# Side-chain changes in a nanobody designed against YerC/YecD

The target was the bacterial TrpR-like protein YerC/YecD, possibly a single domain of it.

Target sequence: MNWKNEKLKNLAKAFSVLKTPHDIANFLRDLCTLDELEEMSNRWQAVLLLNQGKTYREVAKITKLSTTTITRIAHWLEHGEDGYKKALENLRK

Starting nanobody, numbered sequentially along the chain: QVQLQESGGGLVQAGGSLRLSCAVSGIDIEWALNYWYRQAPGKQRELVAIILTTGNEYYADSAKGRFTISRDNTKNTVYLQMDNLKPEDTAVYYCNAGLYSDSYWGQGTQVTVSS

The two are predicted to dock like this:
Amino acid sequence: MNWKNEKLKNLAKAFSVLKTPHDIANFLRDLCTLDELEEMSNRWQAVLLLNQGKTYREVAKITKLSTTTITRIAHWLEHGEDGYKKALENLRK
Amino acid sequence: QVQLQESGGGLVQAGGSLRLSCAVSGIDIEWALNYWYRQAPGKQRELVAIILTTGNEYYADSAKGRFTISRDNTKNTVYLQMDNLKPEDTAVYYCNAGLYSDSYWGQGTQVTVSS
Repeated sequence: MNWKNEKLKNLAKAFSVLKTPHDIANFLRDLCTLDELEEMSNRWQAVLLLNQGKTYREVAKITKLSTTTITRIAHWLEHGEDGYKKALENLRK
Repeated sequence: QVQLQESGGGLVQAGGSLRLSCAVSGIDIEWALNYWYRQAPGKQRELVAIILTTGNEYYADSAKGRFTISRDNTKNTVYLQMDNLKPEDTAVYYCNAGLYSDSYWGQGTQVTVSS
């Protein structure tokens, strides 16, 4: 998949101009269904738990995400485009 | 300097209740994963409960239905309400705060449940 296409570039630009968590949360609410927001929120919690050294099985039980989903998140945390790593780094500042 | 201090432990009869507190300074608990662990004599430390940054809660099977984790962000304090206590719950209870890549532990508080 060529994920760096023009559609994604335009969406990413919109995110890049939102300056506060409040503005980003409102944009996400306009853009997504409540179910989509909950799924994304659960995936971020899985990132936090994995970053604290929890096992895949523990993370699946805690977040109620499938082990397949947890494995995919862990793969992208370690070998992805560093989006998760960059966010974690910036949150430590 | 980050510090976690547990309190509220003690001796209680089986069937009784205790409320543990974990007072936190140096970080905001709102942004941390907050855990309770316990360690009984001769056993490995085991997870009891977590409260996620969202406020959602997870419980180990041994704690479900009897224990409740909660937090008060204005007091920067995490709680563990323990009801219907059993002798098997006897342990030192530790709180932990996981803030992104960092992890902080309290000193522990003893809970002893007599039959």

All structures and binding effects described here were predicted by computation, and none was measured.

1. The first candidate, Tyr100→Phe in the nanobody's CDR3, ranked lower than the starting design. The tyrosine had rested against target Leu48, Leu88, Leu91 and Arg92, while its backbone hydrogen-bonded to target Asn51 and Gln52. With phenylalanine, the complex could not be modelled reliably. Only a hydroxyl had been removed, which suggested that a polar group was useful here, although that hydroxyl had shown no hydrogen bond to the target.

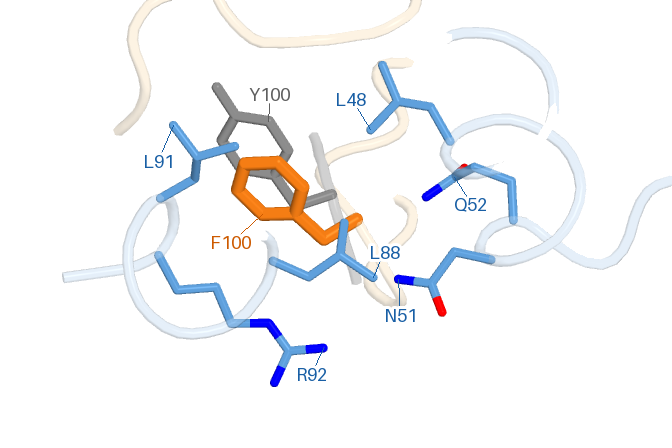
Tyr100→Phe near target Leu48, Asn51, Gln52, Leu88, Leu91 and Arg92, with the old side chain gray, the new one orange and the target's residues blue. Only one of the repeated predictions is pictured each time, with dashes for its possible hydrogen bonds; only those that persist from model to model count as bonds in the text.

2. Ser103→Tyr, also in CDR3, gave a poorer predicted binder. The serine had only grazed target Gln52, and the tyrosine variant had no dependable placement on the target. A large ring may have been hard to accommodate at this edge of the interface. The starting design remained the running best.

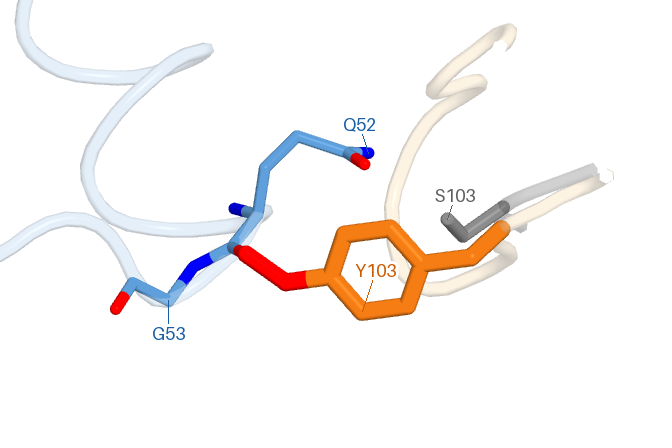
Ser103→Tyr beside target Gln52 and Gly53.

3. With Tyr35→Phe in CDR1, the candidate ranked higher and became the running best. The tyrosine had lain against Lys54, in a loop of the target. Phenylalanine kept that contact and also reached target Leu49. A less polar ring suits a leucine and the hydrocarbon stem of a lysine, but the Leu49 contact did not persist in later models, so it was an uncertain explanation for the gain.

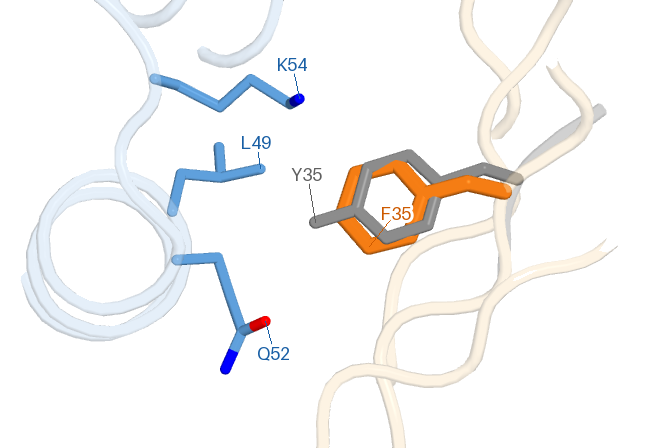
Tyr35→Phe with target Leu49, Gln52 and Lys54.

4. Tyr100→Ser in CDR3 produced a better predicted binder and was carried forward with Phe35. Serine gave up the ring's packing against target Leu48, Leu88 and Leu91, but kept the backbone hydrogen bonds to target Asn51 and Gln52. It also formed a hydrogen bond to the backbone of target Leu88 and lay against Arg92. Elsewhere, nanobody Thr53 gained contact with target Leu48, and nanobody Ser101 lost its hydrogen bond to target Asn51. Taken with the phenylalanine result, this suggested that a well-placed hydroxyl mattered more here than hydrophobic bulk.

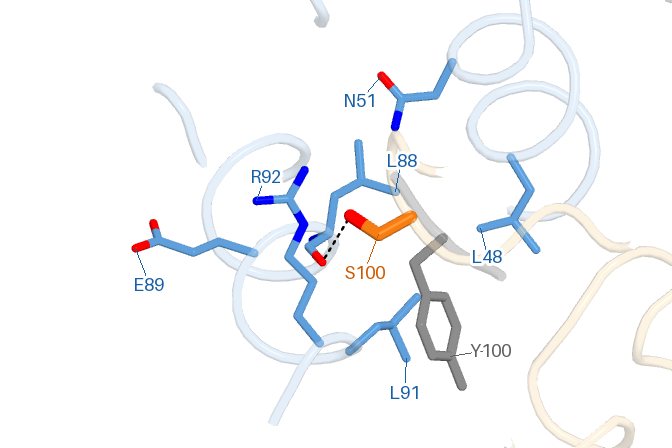
Tyr100→Ser among target Leu48, Asn51, Leu88, Glu89, Leu91 and Arg92.

5. Phe35→Trp in CDR1 left the ranking about the same. The larger ring touched target Leu49 as well as Lys54, and nanobody Trp31 came against target Leu91. There was evidently room for tryptophan, but the added contacts brought no clear benefit, and the running best kept Phe35.

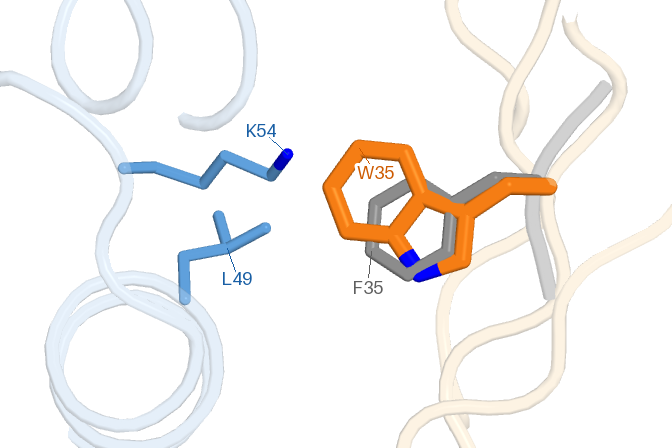
Phe35→Trp next to target Leu49 and Lys54.

6. The CDR1 change Leu33→Met made a far poorer predicted binder and was dropped. Leucine had packed against Leu48 and Leu49 on a target helix. Methionine touched both and extended to target Gln52, so lost contacts could not explain the result. The branched leucine may have fitted this hydrophobic patch more closely than a longer, more flexible chain.

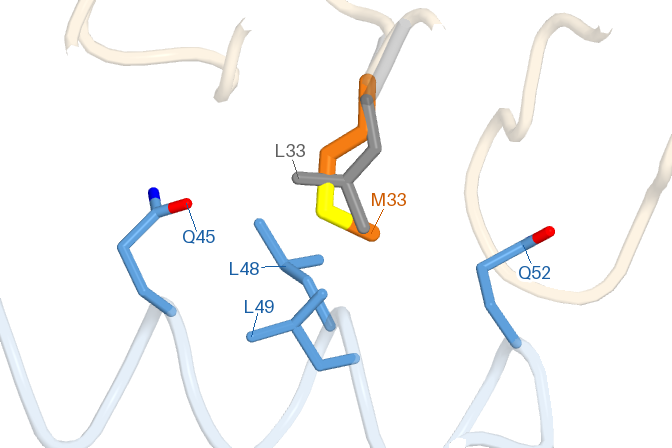
Leu33→Met facing target Gln45, Leu48, Leu49 and Gln52.

7. The candidate carrying Phe35→Gln ranked about level with the running best. In place of the ring's packing against target Lys54, the glutamine amide made a hydrogen bond to the same residue. Lysine offers both a nonpolar stem and a charged tip, and either kind of interaction appeared to serve. Phe35 was retained.

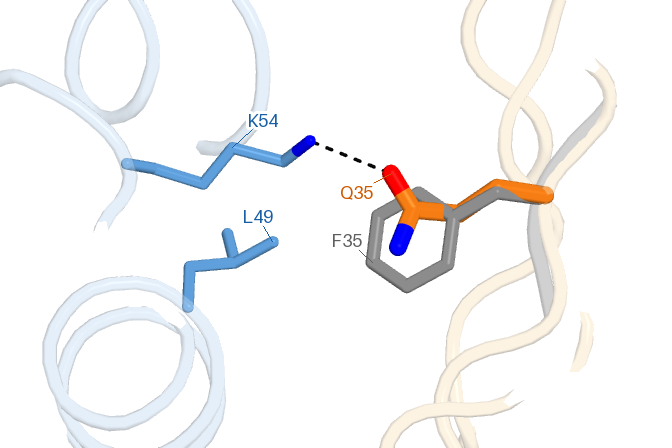
Phe35→Gln near target Leu49 and Lys54.

8. Tyr58→Arg in CDR2 ranked far lower. The tyrosine had covered Lys61 and Ile62 on a target helix, whereas the arginine variant yielded no trustworthy model of the complex. Losing the flat ring was a likely cause, and a positive charge close to target Lys61 may have added repulsion.

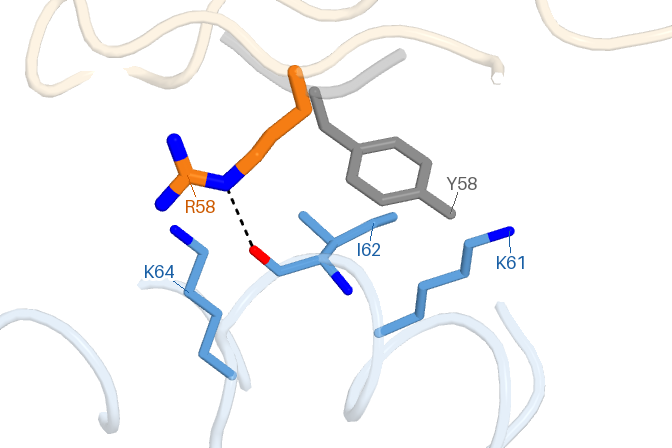
Tyr58→Arg with target Lys61, Ile62 and Lys64.

9. A much poorer predicted binder resulted from Gly98→Phe in CDR3. Glycine had made only marginal contact with target Gln52, while the new ring pressed against both Asn51 and Gln52. Nanobody Ser100 and Asp102 lost their backbone hydrogen bonds to that glutamine, and nanobody Phe35 exchanged its contact with target Lys54 for one with Gln52. The ring seemed to have gained its packing by displacing the loop from its polar partners.

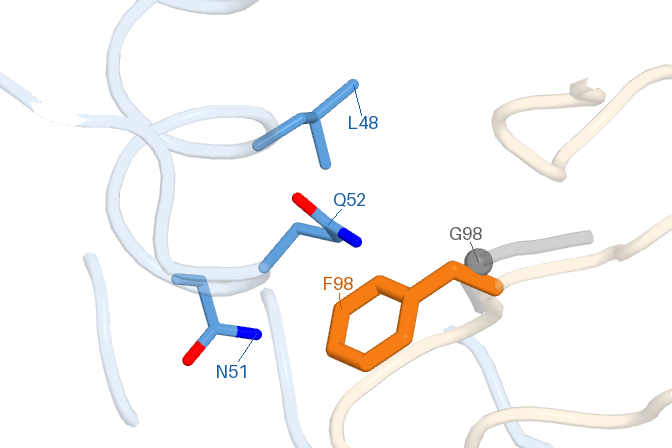
Gly98→Phe alongside target Leu48, Asn51 and Gln52.

10. Thr54→Val in CDR2 lowered the ranking. Both residues packed against target Gln45, so the contacts showed no obvious loss. Valine has nearly the shape of threonine, with a methyl group in place of the hydroxyl, which pointed to a preference for polarity beside this part of the target helix.

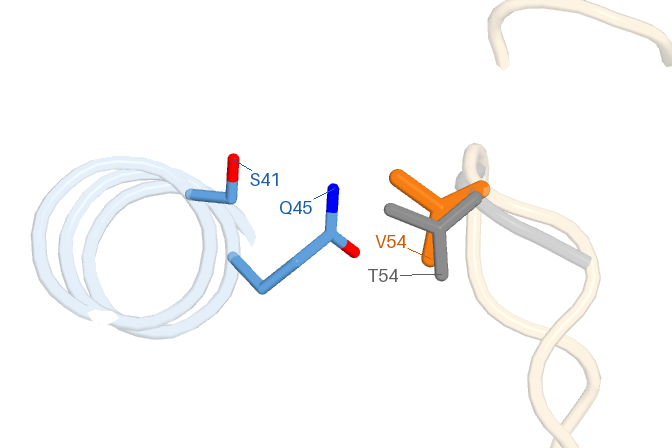
Thr54→Val close to target Ser41 and Gln45.

11. Leu33→Gly in CDR1 ranked far below the running best. The change removed the side chain that had packed against target Leu48 and Leu49, and no reliable binding arrangement emerged. Glycine probably left the patch uncovered and may also have loosened the backbone. Since methionine had also fared badly, the position appeared to need a particular hydrophobic shape.

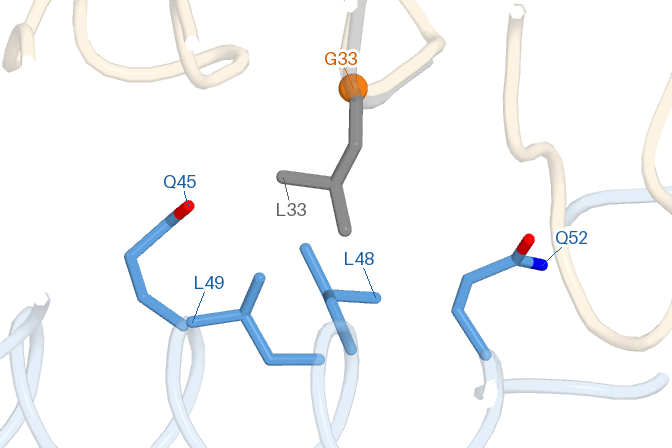
Leu33→Gly, laid onto the earlier design's pose, with target Gln45, Leu48, Leu49 and Gln52.

12. With Tyr58→Ile in CDR2, the nanobody was a far poorer predicted binder. Isoleucine still met target Ile62 but no longer reached Lys61. This uncharged replacement suggested that charge need not have been arginine's only problem: both lacked a broad aromatic face to span the lysine stem and the adjacent isoleucine.

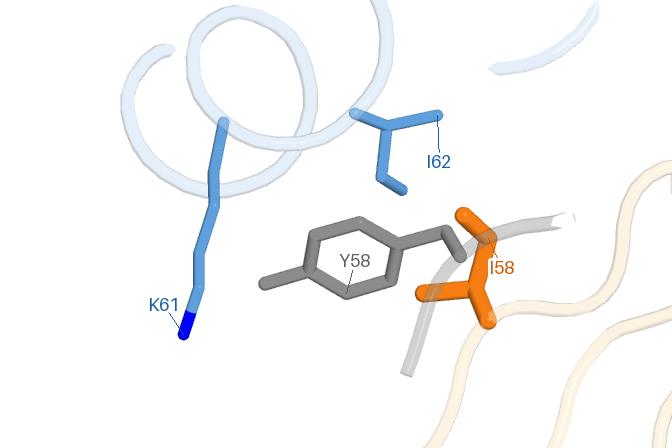
Tyr58→Ile opposite target Lys61 and Ile62.

13. Leu99→Pro in CDR3 sent the candidate much lower in the ranking. The leucine had merely brushed target Gln52 and Leu91, yet with proline the nanobody's position on the target became uncertain. Proline restricts the backbone and lacks an amide hydrogen, so it may have distorted the loop just ahead of the hydrogen bonds made by nanobody Ser100.

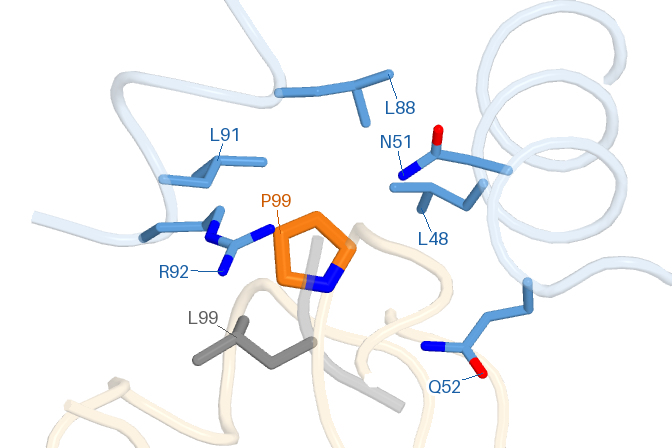
Leu99→Pro near target Leu48, Asn51, Gln52, Leu88, Leu91 and Arg92.

14. Thr54→Asn in CDR2 gave a better predicted binder, which became the running best. Asparagine preserved the packing against target Gln45 and added a hydrogen bond to target Ser41. Nanobody Trp31 also met target Leu91, although that contact had appeared in candidate 5 without a gain. The likelier explanation, consistent with the valine result, was that the site favored a polar side chain and the amide could reach a partner that threonine had not.

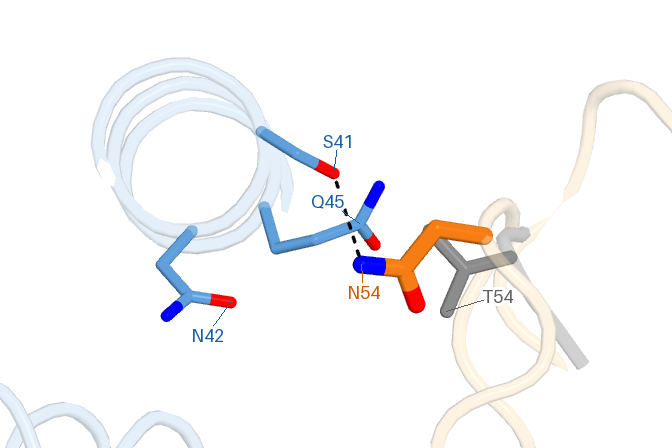
Thr54→Asn with target Ser41, Asn42 and Gln45.

15. The candidate with Leu99→Gln in CDR3 ranked lower. Like leucine, glutamine scarcely touched target Gln52 and Leu91, but nanobody Trp31 lost its contact with Leu91. Together with the proline result, this suggested that Leu99 mattered indirectly, perhaps by supporting the shape of the surrounding loops.

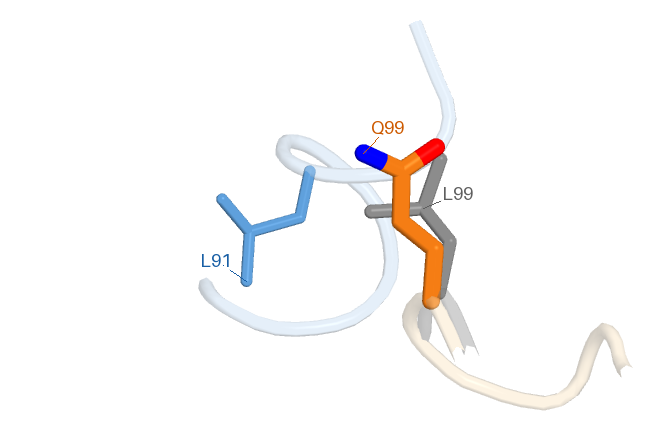
Leu99→Gln beside target Leu91.

16. Gly98→Ser in CDR3 made a poorer predicted binder. Where glycine had hardly met target Gln52, serine packed against it and formed a hydrogen bond, so the contacts did not account for the decline. As both serine and phenylalanine ranked below glycine, the loop may have needed the clearance or backbone freedom that comes from having no side chain.

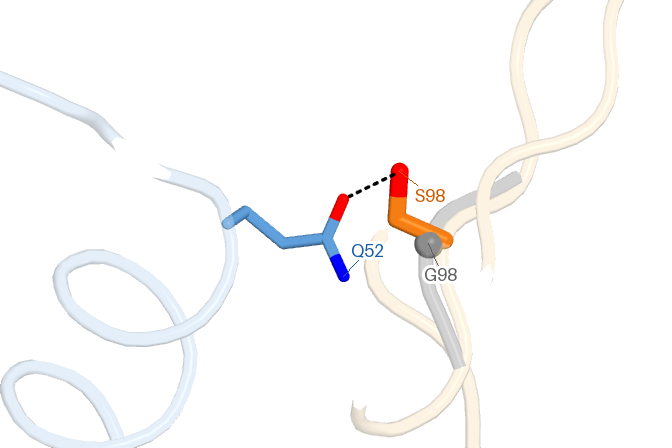
Gly98→Ser next to target Gln52.

17. Tyr58→Phe in CDR2 made little difference to the ranking, and the running best kept its tyrosine. Phenylalanine covered target Lys61 and Ile62 just as tyrosine had. Set against the large losses with arginine and isoleucine, this indicated that the aromatic ring was the useful feature and the hydroxyl was dispensable.

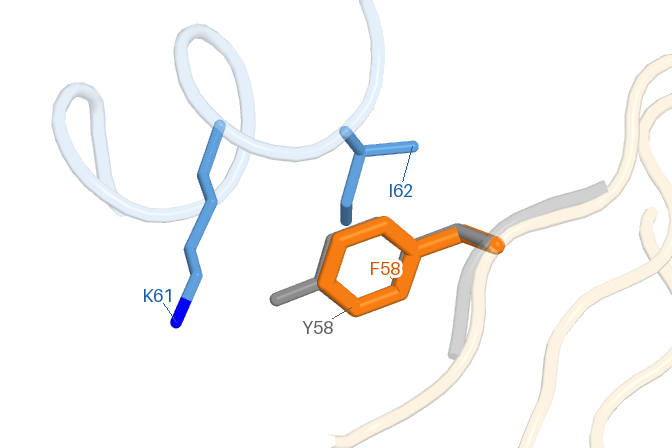
Tyr58→Phe against target Lys61 and Ile62.

The best design overall was candidate 14, which carried Tyr35→Phe + Thr54→Asn + Tyr100→Ser. It was a far better predicted binder than the starting nanobody, and its interface was modelled with confidence.

Final sequence: QVQLQESGGGLVQAGGSLRLSCAVSGIDIEWALNFWYRQAPGKQRELVAIILTNGNEYYADSAKGRFTISRDNTKNTVYLQMDNLKPEDTAVYYCNAGLSSDSYWGQGTQVTVSS

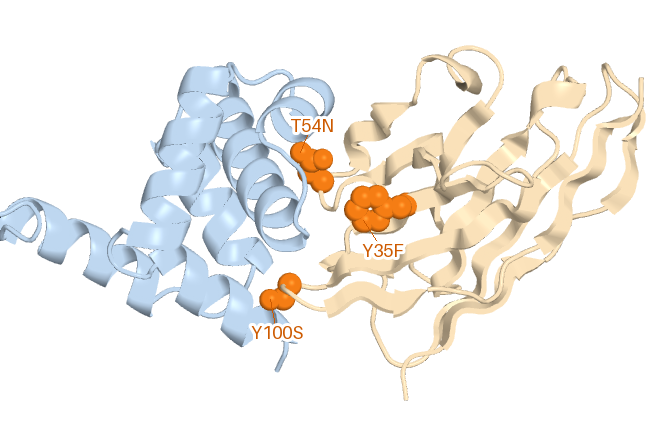
The whole final complex, with the target pale blue, the nanobody pale orange and the side chains that differ from the start shown as orange spheres.

For the target's nonpolar surfaces, the predictions favored closely matched shapes: leucine at nanobody position 33 against target Leu48 and Leu49, and tyrosine or phenylalanine at position 58 across target Lys61 and Ile62. Nanobody Ile50 and Leu52 also packed on target Ile62, though neither was varied. Position 35, beside target Lys54, was more tolerant, with phenylalanine preferred to tyrosine and roughly matched by tryptophan or glutamine.

For the polar surfaces, the predictions favored compact hydrogen-bonding residues: asparagine at nanobody position 54 for target Ser41, and serine at position 100 for the backbone of target Leu88. They also favored keeping Gly98 and Leu99, probably to hold the CDR3 backbone against target Asn51 and Gln52. The final model further included hydrogen bonds from nanobody Thr53 to target Gln45 and from framework Tyr37 to target Lys54, and a salt bridge from nanobody Asp102 to target Arg92, none tested by substitution.

The changes to avoid, according to these predictions, were shortening or lengthening nanobody Leu33, removing the ring at 58, adding a side chain at 98, placing proline or glutamine at 99, putting a large ring at 103, and using a purely nonpolar residue at 54 or 100. Extra contacts alone did not make a better predicted binder, particularly when they came at the cost of backbone hydrogen bonds to target Gln52.